Biochemist: A leucine on one of the target's helices lies in the middle of this site, with several nanobody side chains gathered around it. The target is Myb/SANT-like DNA-binding domain-containing protein 4 from Acropora, possibly just one domain of it.

Target sequence: MTSKKKSSRFTEQMNAVLIDSYSKHQVVLKSKFTNHITNEKKKSIWENITLAVNAVNSGERKTVEQVKKRWEDITMQVKRKERTARHNEINRLKITGNGKLPDDQT

Starting nanobody: QVQLQESGGGLVQAGGSLRLSCAASGSIDSGNAMGWYRQAPGKQRELVAVITDLYTHYADSVKGRFTISRDNAKNTVYLQMDSLRPEDTAVYYCNAYSLTGIGDDYWGQGTQVTVSS

The two are predicted to dock like this:
Amino acid sequence: MTSKKKSSRFTEQMNAVLIDSYSKHQVVLKSKFTNHITNEKKKSIWENITLAVNAVNSGERKTVEQVKKRWEDITMQVKRKERTARHNEINRLKITGNGKLPDDQT
Amino acid sequence: QVQLQESGGGLVQAGGSLRLSCAASGSIDSGNAMGWYRQAPGKQRELVAVITDLYTHYADSVKGRFTISRDNAKNTVYLQMDSLRPEDTAVYYCNAYSLTGIGDDYWGQGTQVTVSS
């Protein structure tokens, strides 16, 4: 290809399907076992996730590798947001000089 | 080499039920997706439901009313449509694809579903 090819974006619907389907299989997908049976299960799960994501994709179809990469990007974004929220809560508590008590929220 | 044939469409009153079937003639490899799309006059085709070996997904507009299922031994996918509404009126298309042929592998000719009020 002699010109730069623009890749299509993941839509919000595609992201939702990816998150939902990963969550249903996360015990296997997060397993640290590297044996043949577990690796075949992970491969099959990622193939099924990719099929489901592409069912709601009206643009350029995604490969398994692209869907895996998208998951990594989503995970990094969530981790950054969680770090920022925890930092802001710590700073809020330092500014007020008080910790929040659960029963005080009523 | 694979042909998809839908059946089970027709005219039904609102609140009624229909069951669509889609039979594949020929061999479809395991590890594929099969699904139902619909197109109403003047509208773009939209996903209704998709099924893989491990996962199902439904459009929000049909959740709780429609059920997709598959009999892999018969290479047949079904769409049970309950609590039908006039806005469900459309031509329903069966679709099948695999990772190597994502997108346009196989489409049926469509079956008309008409829901009268």

Numbering is sequential along each chain, with no antibody scheme. How does the binder sit?

Structural biologist: Its Ala33, Thr52, Tyr97 and Leu99 surround that leucine, target Leu51. CDR2 also reaches the helix bearing target Val17 and Asp20, while framework residues meet target Ala55 and Val56. All structures and binding effects here are computational estimates awaiting experimental tests.

Biochemist: What does G31N+D53E+H57Y do?

Structural biologist: It ranks higher than the start and becomes the current lead. In CDR1, Gly31 only grazes target Leu51, whereas Asn31 hydrogen-bonds to target Glu47. In CDR2, Glu53 keeps the backbone hydrogen bond to target Asn48, and Tyr57 rests on target Val17 as histidine did. The new bond may help, but the three edits share the credit.

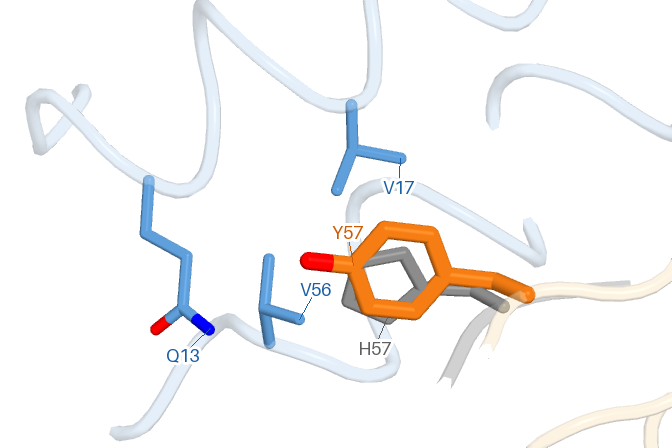
H57Y near target Gln13, Val17 and Val56, with the old side chain gray, the new one orange and target residues blue. Throughout, dashed lines are the polar contacts of just the one model drawn; the text follows the consensus of the predictions, so the two can differ.

Biochemist: And Y57F+G101Y+D105Y?

Structural biologist: That ranks far lower, with no reliable binding pose. It removes the hydroxyl at 57 and puts two bulky rings in CDR3, one replacing Asp105, which forms a salt bridge with target Arg61. Losing that charge pair is one possible cause.

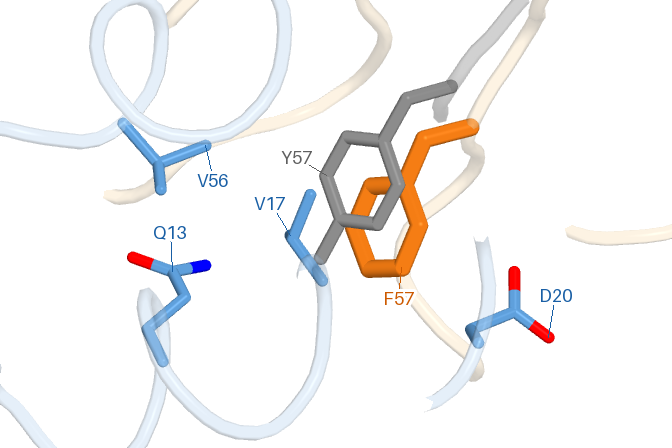
Y57F beside target Gln13, Val17, Asp20 and Val56.

Biochemist: What about T52N alone?

Structural biologist: It is predicted to be strongly deleterious, leaving the pose uncertain. Thr52 in CDR2 hydrogen-bonds to target Asn48 and leans on Leu51. Asparagine is also polar, but probably cannot do both jobs without threonine's compact, methyl-bearing branch.

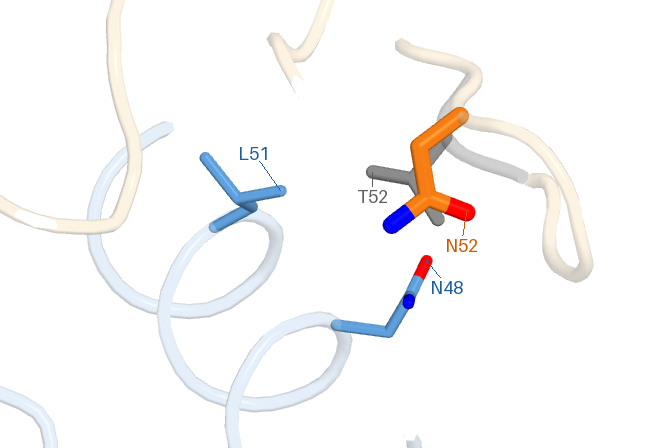
T52N laid onto the earlier pose, with target Asn48 and Leu51.

Biochemist: How does Y97H in CDR3 fare?

Structural biologist: It ranks higher and joins the current lead. Tyr97 hydrogen-bonds to the target backbone at Leu51 and Ala55 and touches Leu51, Asn54 and Arg61. His97 keeps only the bond to Leu51 and lies against Ala55. A smaller ring may fit more comfortably, though the contacts don't explain the gain.

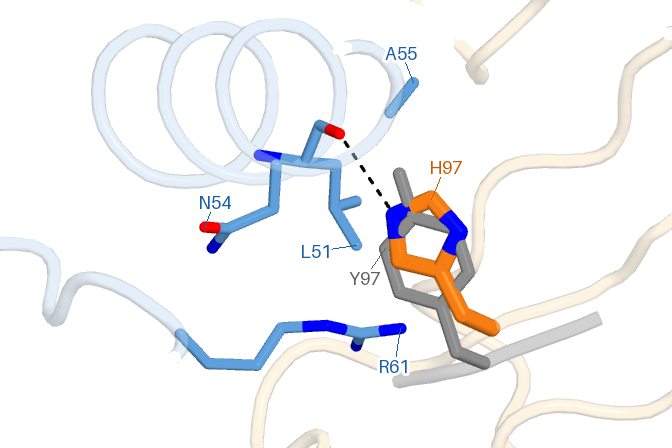
Y97H among target Leu51, Asn54, Ala55 and Arg61.

Biochemist: Does G101D change anything?

Structural biologist: It is predicted to be neutral and is not kept. Gly101 in CDR3 hardly reaches target Arg61, while Asp101 makes a backbone hydrogen bond to it, and binder His97 picks up target Asn54. The added charge forms no salt bridge, perhaps explaining why little changes.

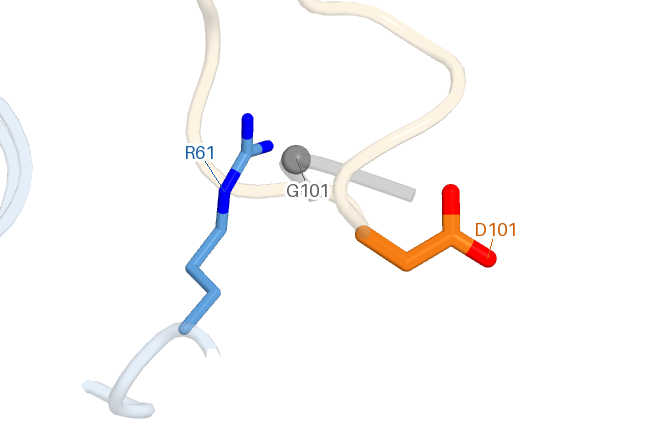
G101D next to target Arg61.

Biochemist: What happens with A33I+V50Y+H97Q?

Structural biologist: The variant ranks much lower and has no dependable pose. Binder Ala33 and Val50 sit against target Leu51 and Ala55, respectively, so larger replacements may crowd that helix. Glutamine also removes the ring at 97, and these effects cannot be separated.

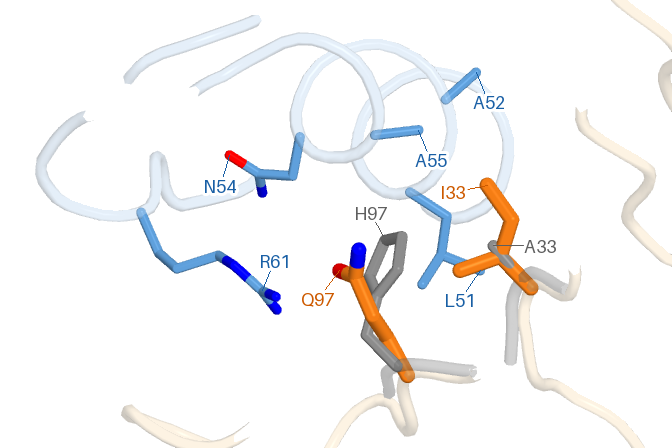
H97Q and A33I laid onto the earlier pose, with target Leu51, Ala52, Asn54, Ala55 and Arg61.

Biochemist: And L99V?

Structural biologist: It ranks far below the current lead. Leu99 in CDR3 spans target Glu47, Thr50, Leu51 and Val64, and the shorter valine misses Thr50 and Val64. CDR2 gains some packing, but its Glu53 and Leu54 lose their backbone hydrogen bonds to target Asn48, suggesting the whole binder shifts.

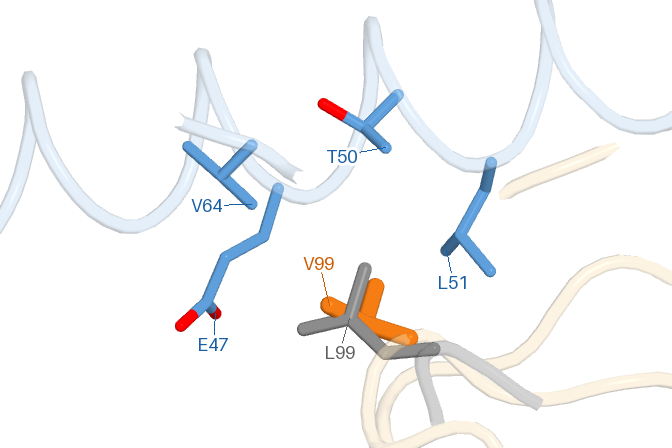
L99V against target Glu47, Thr50, Leu51 and Val64.

Biochemist: What of E53H+Y57D+L99I?

Structural biologist: Strongly deleterious, by the prediction, with no trustworthy pose. Position 53 bonds through the backbone, which histidine could in principle preserve. But Asp57 puts a charge by the nonpolar target Val17, and Ile99 branches closer to the backbone than leucine. Any of the three could contribute.

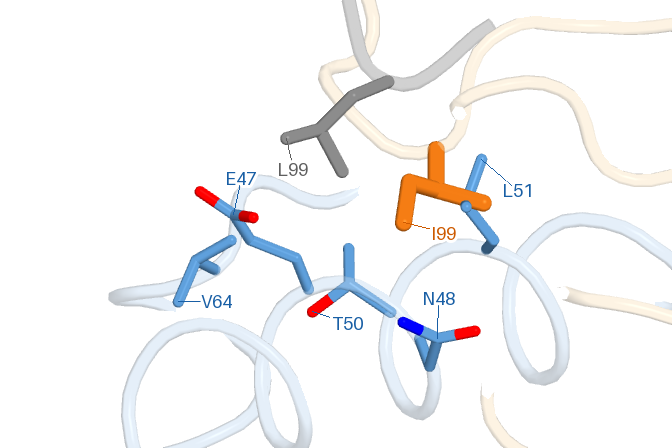
L99I laid onto the earlier pose, with target Glu47, Asn48, Thr50, Leu51 and Val64.

Biochemist: Where does Y55N+Y57G+L99V land?

Structural biologist: Far lower, without a credible pose. Tyr55 in CDR2 hydrogen-bonds to target Asp20 and the Ser21 backbone, and nestles against those residues, Lys24, His25 and Ala52. Both CDR2 rings disappear here, although L99V is already very costly alone.

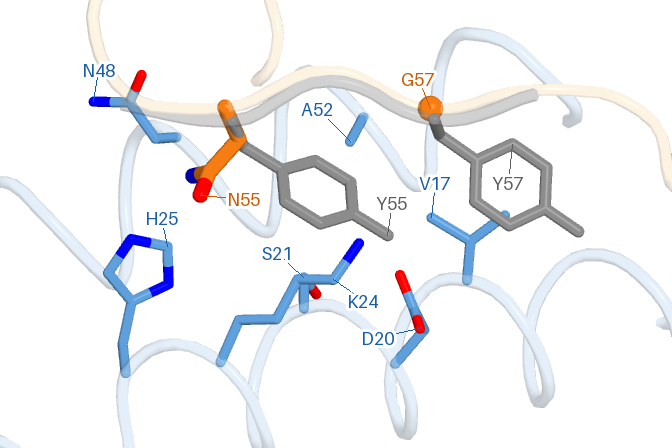
Y55N and Y57G laid onto the earlier pose, with target Val17, Asp20, Ser21, Lys24, His25 and Ala52.

Biochemist: And Y57A by itself?

Structural biologist: This too ranks far lower, and the pose becomes unreliable. Tyr57 covers target Val17, and alanine's methyl group is presumably too short to replace that nonpolar contact.

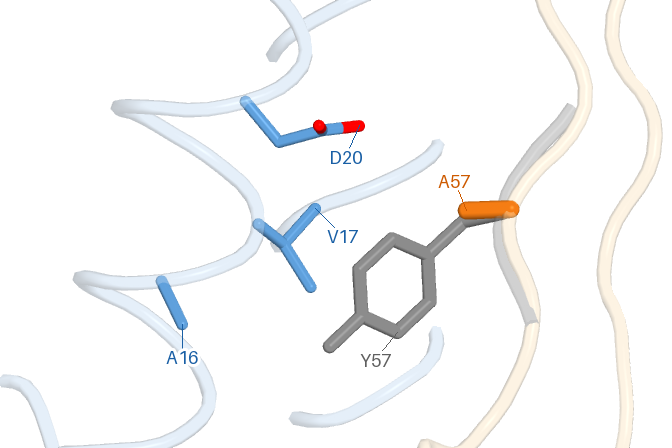
Y57A laid onto the earlier pose, with target Ala16, Val17 and Asp20.

Biochemist: How about N31Y?

Structural biologist: It is predicted to be highly deleterious, with no convincing pose. The amide that hydrogen-bonds to target Glu47 gives way to a large ring. Since the starting glycine yields a pose without that bond, bulk may be part of the trouble.

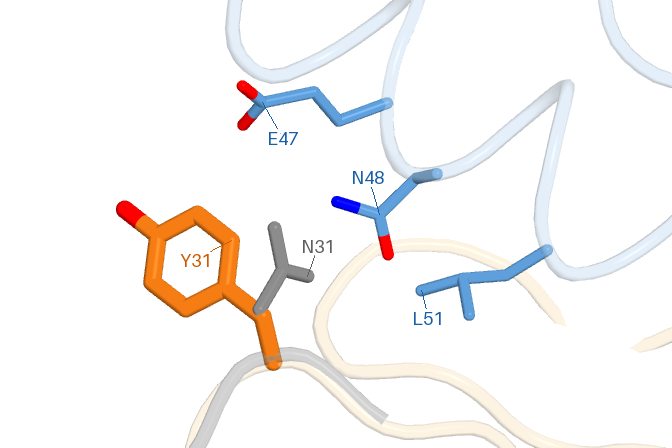
N31Y near target Glu47, Asn48 and Leu51.

Biochemist: What does Y55S do?

Structural biologist: It ranks lower. Ser55 hydrogen-bonds to target His25 but gives up tyrosine's broad packing and its bonds to Asp20 and Ser21. Its neighbors rearrange: binder Thr56 makes a backbone bond to target Lys24, and Tyr57 leaves target Val17 for Ser21. These contacts seem to compensate only partly.

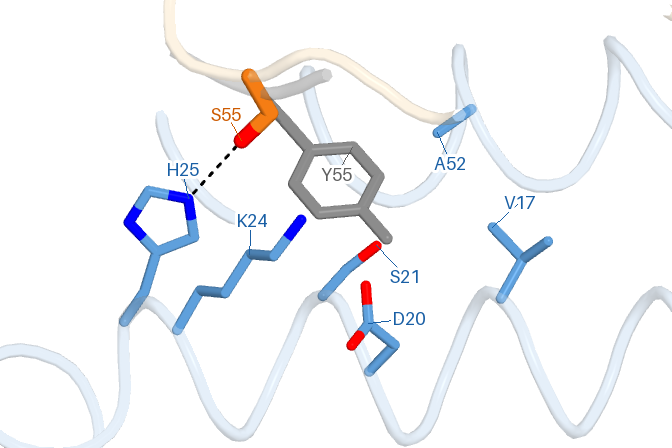
Y55S among target Val17, Asp20, Ser21, Lys24, His25 and Ala52.

Biochemist: And L99F?

Structural biologist: The variant ranks much lower. Phe99 touches the same target residues as leucine, yet CDR2 loses its backbone bonds to target Asn48 and its Tyr55 contact with target His25. Valine causes those losses too, so leucine's particular shape may keep the binder seated.

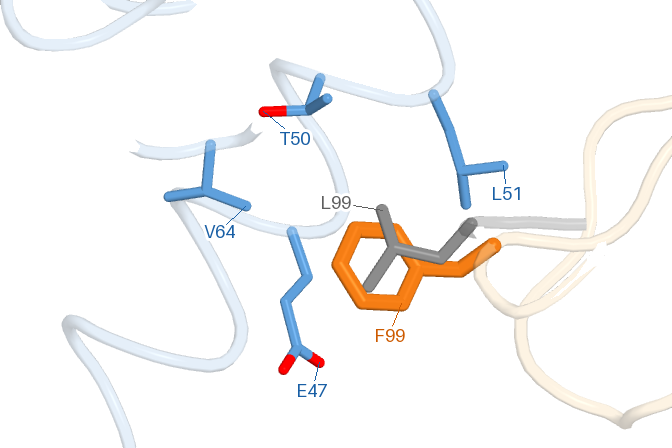
L99F against target Glu47, Thr50, Leu51 and Val64.

Biochemist: What comes of N31I+V50W+D105Y?

Structural biologist: It ranks far lower, and no pose is well supported. Isoleucine cannot make the side-chain bond to target Glu47, tryptophan adds bulk by target Ala55, and tyrosine removes the salt bridge to target Arg61. No single edit can be blamed.

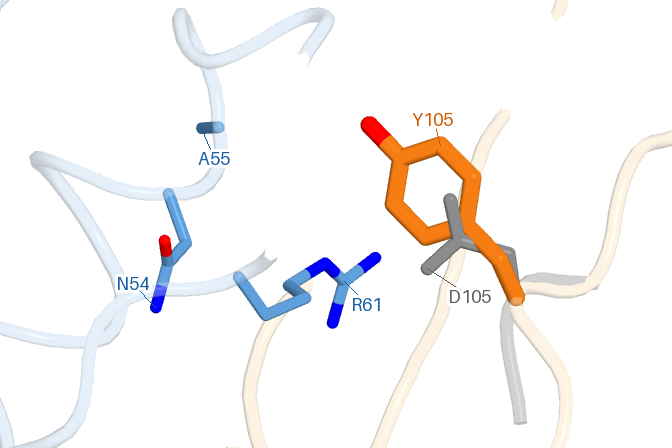
D105Y laid onto the earlier pose, with target Asn54, Ala55 and Arg61.

Biochemist: How does Y57F+H97Y+S98T compare?

Structural biologist: It is predicted to be strongly deleterious. Phe57 still covers target Val17, Tyr97 regains its wider contacts, and Thr98, like serine, only brushes target Leu51. Binder Tyr55 loses target His25. Restoring Tyr97 reverses a favorable edit, but the contacts don't account for so large a drop.

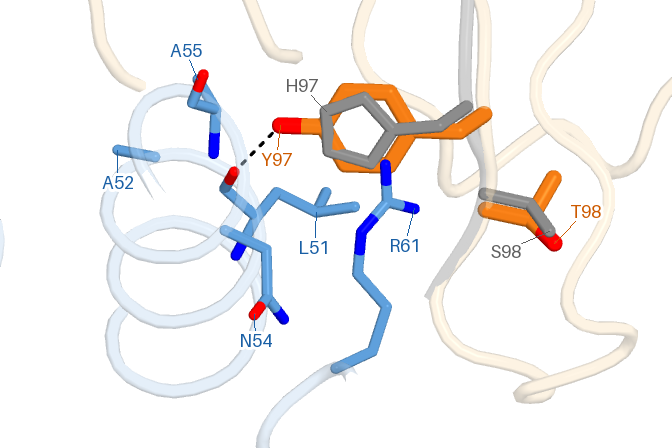
H97Y and S98T near target Leu51, Ala52, Asn54, Ala55 and Arg61.

Biochemist: And N32I+Y55A+L99V?

Structural biologist: Again far lower, with the pose in doubt. Asn32 in CDR1 scarcely meets target Leu51, while Ala55 strips away the ring and hydroxyl that engage target Asp20. With L99V also present, neither effect is isolated.

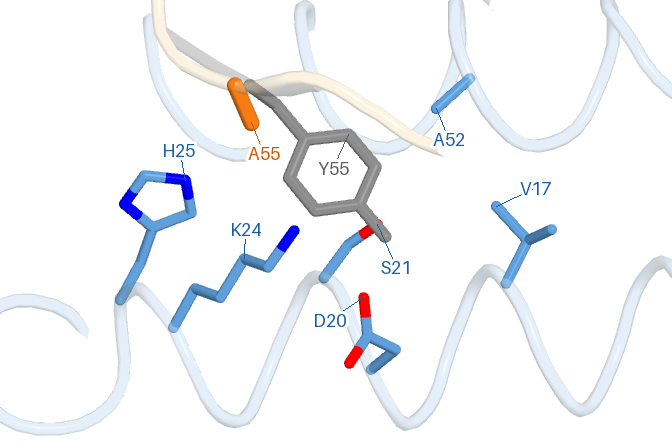
Y55A among target Val17, Asp20, Ser21, Lys24, His25 and Ala52.

Biochemist: Which design comes out best overall?

Structural biologist: The one carrying G31N+D53E+H57Y+Y97H. It ranks far higher than the start, with moderate confidence in its predicted interface.

Final sequence: QVQLQESGGGLVQAGGSLRLSCAASGSIDSNNAMGWYRQAPGKQRELVAVITELYTYYADSVKGRFTISRDNAKNTVYLQMDSLRPEDTAVYYCNAHSLTGIGDDYWGQGTQVTVSS

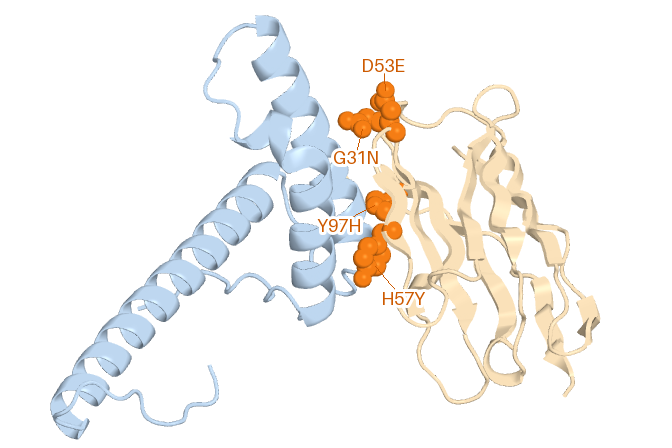
The final complex, with the target pale blue, the binder pale orange and side chains differing from the start as orange spheres.

Biochemist: So what does this target want from a binder?

Structural biologist: The predictions favor a close fit around target Leu51: leucine at binder position 99, threonine at 52 to bond with target Asn48, and histidine over tyrosine at 97. They also favor asparagine at 31 facing target Glu47, tyrosine at 55 reaching target Asp20, and a ring at 57 over target Val17. The CDR2 backbone bonds to target Asn48 appear worth preserving. Small residues at 33 and 50 and the Asp105 salt bridge to target Arg61 look sensible to keep, though they change only in combinations. Avoid shrinking the CDR2 tyrosines, adding a ring at 31, or replacing Thr52 or Leu99 on chemical similarity alone.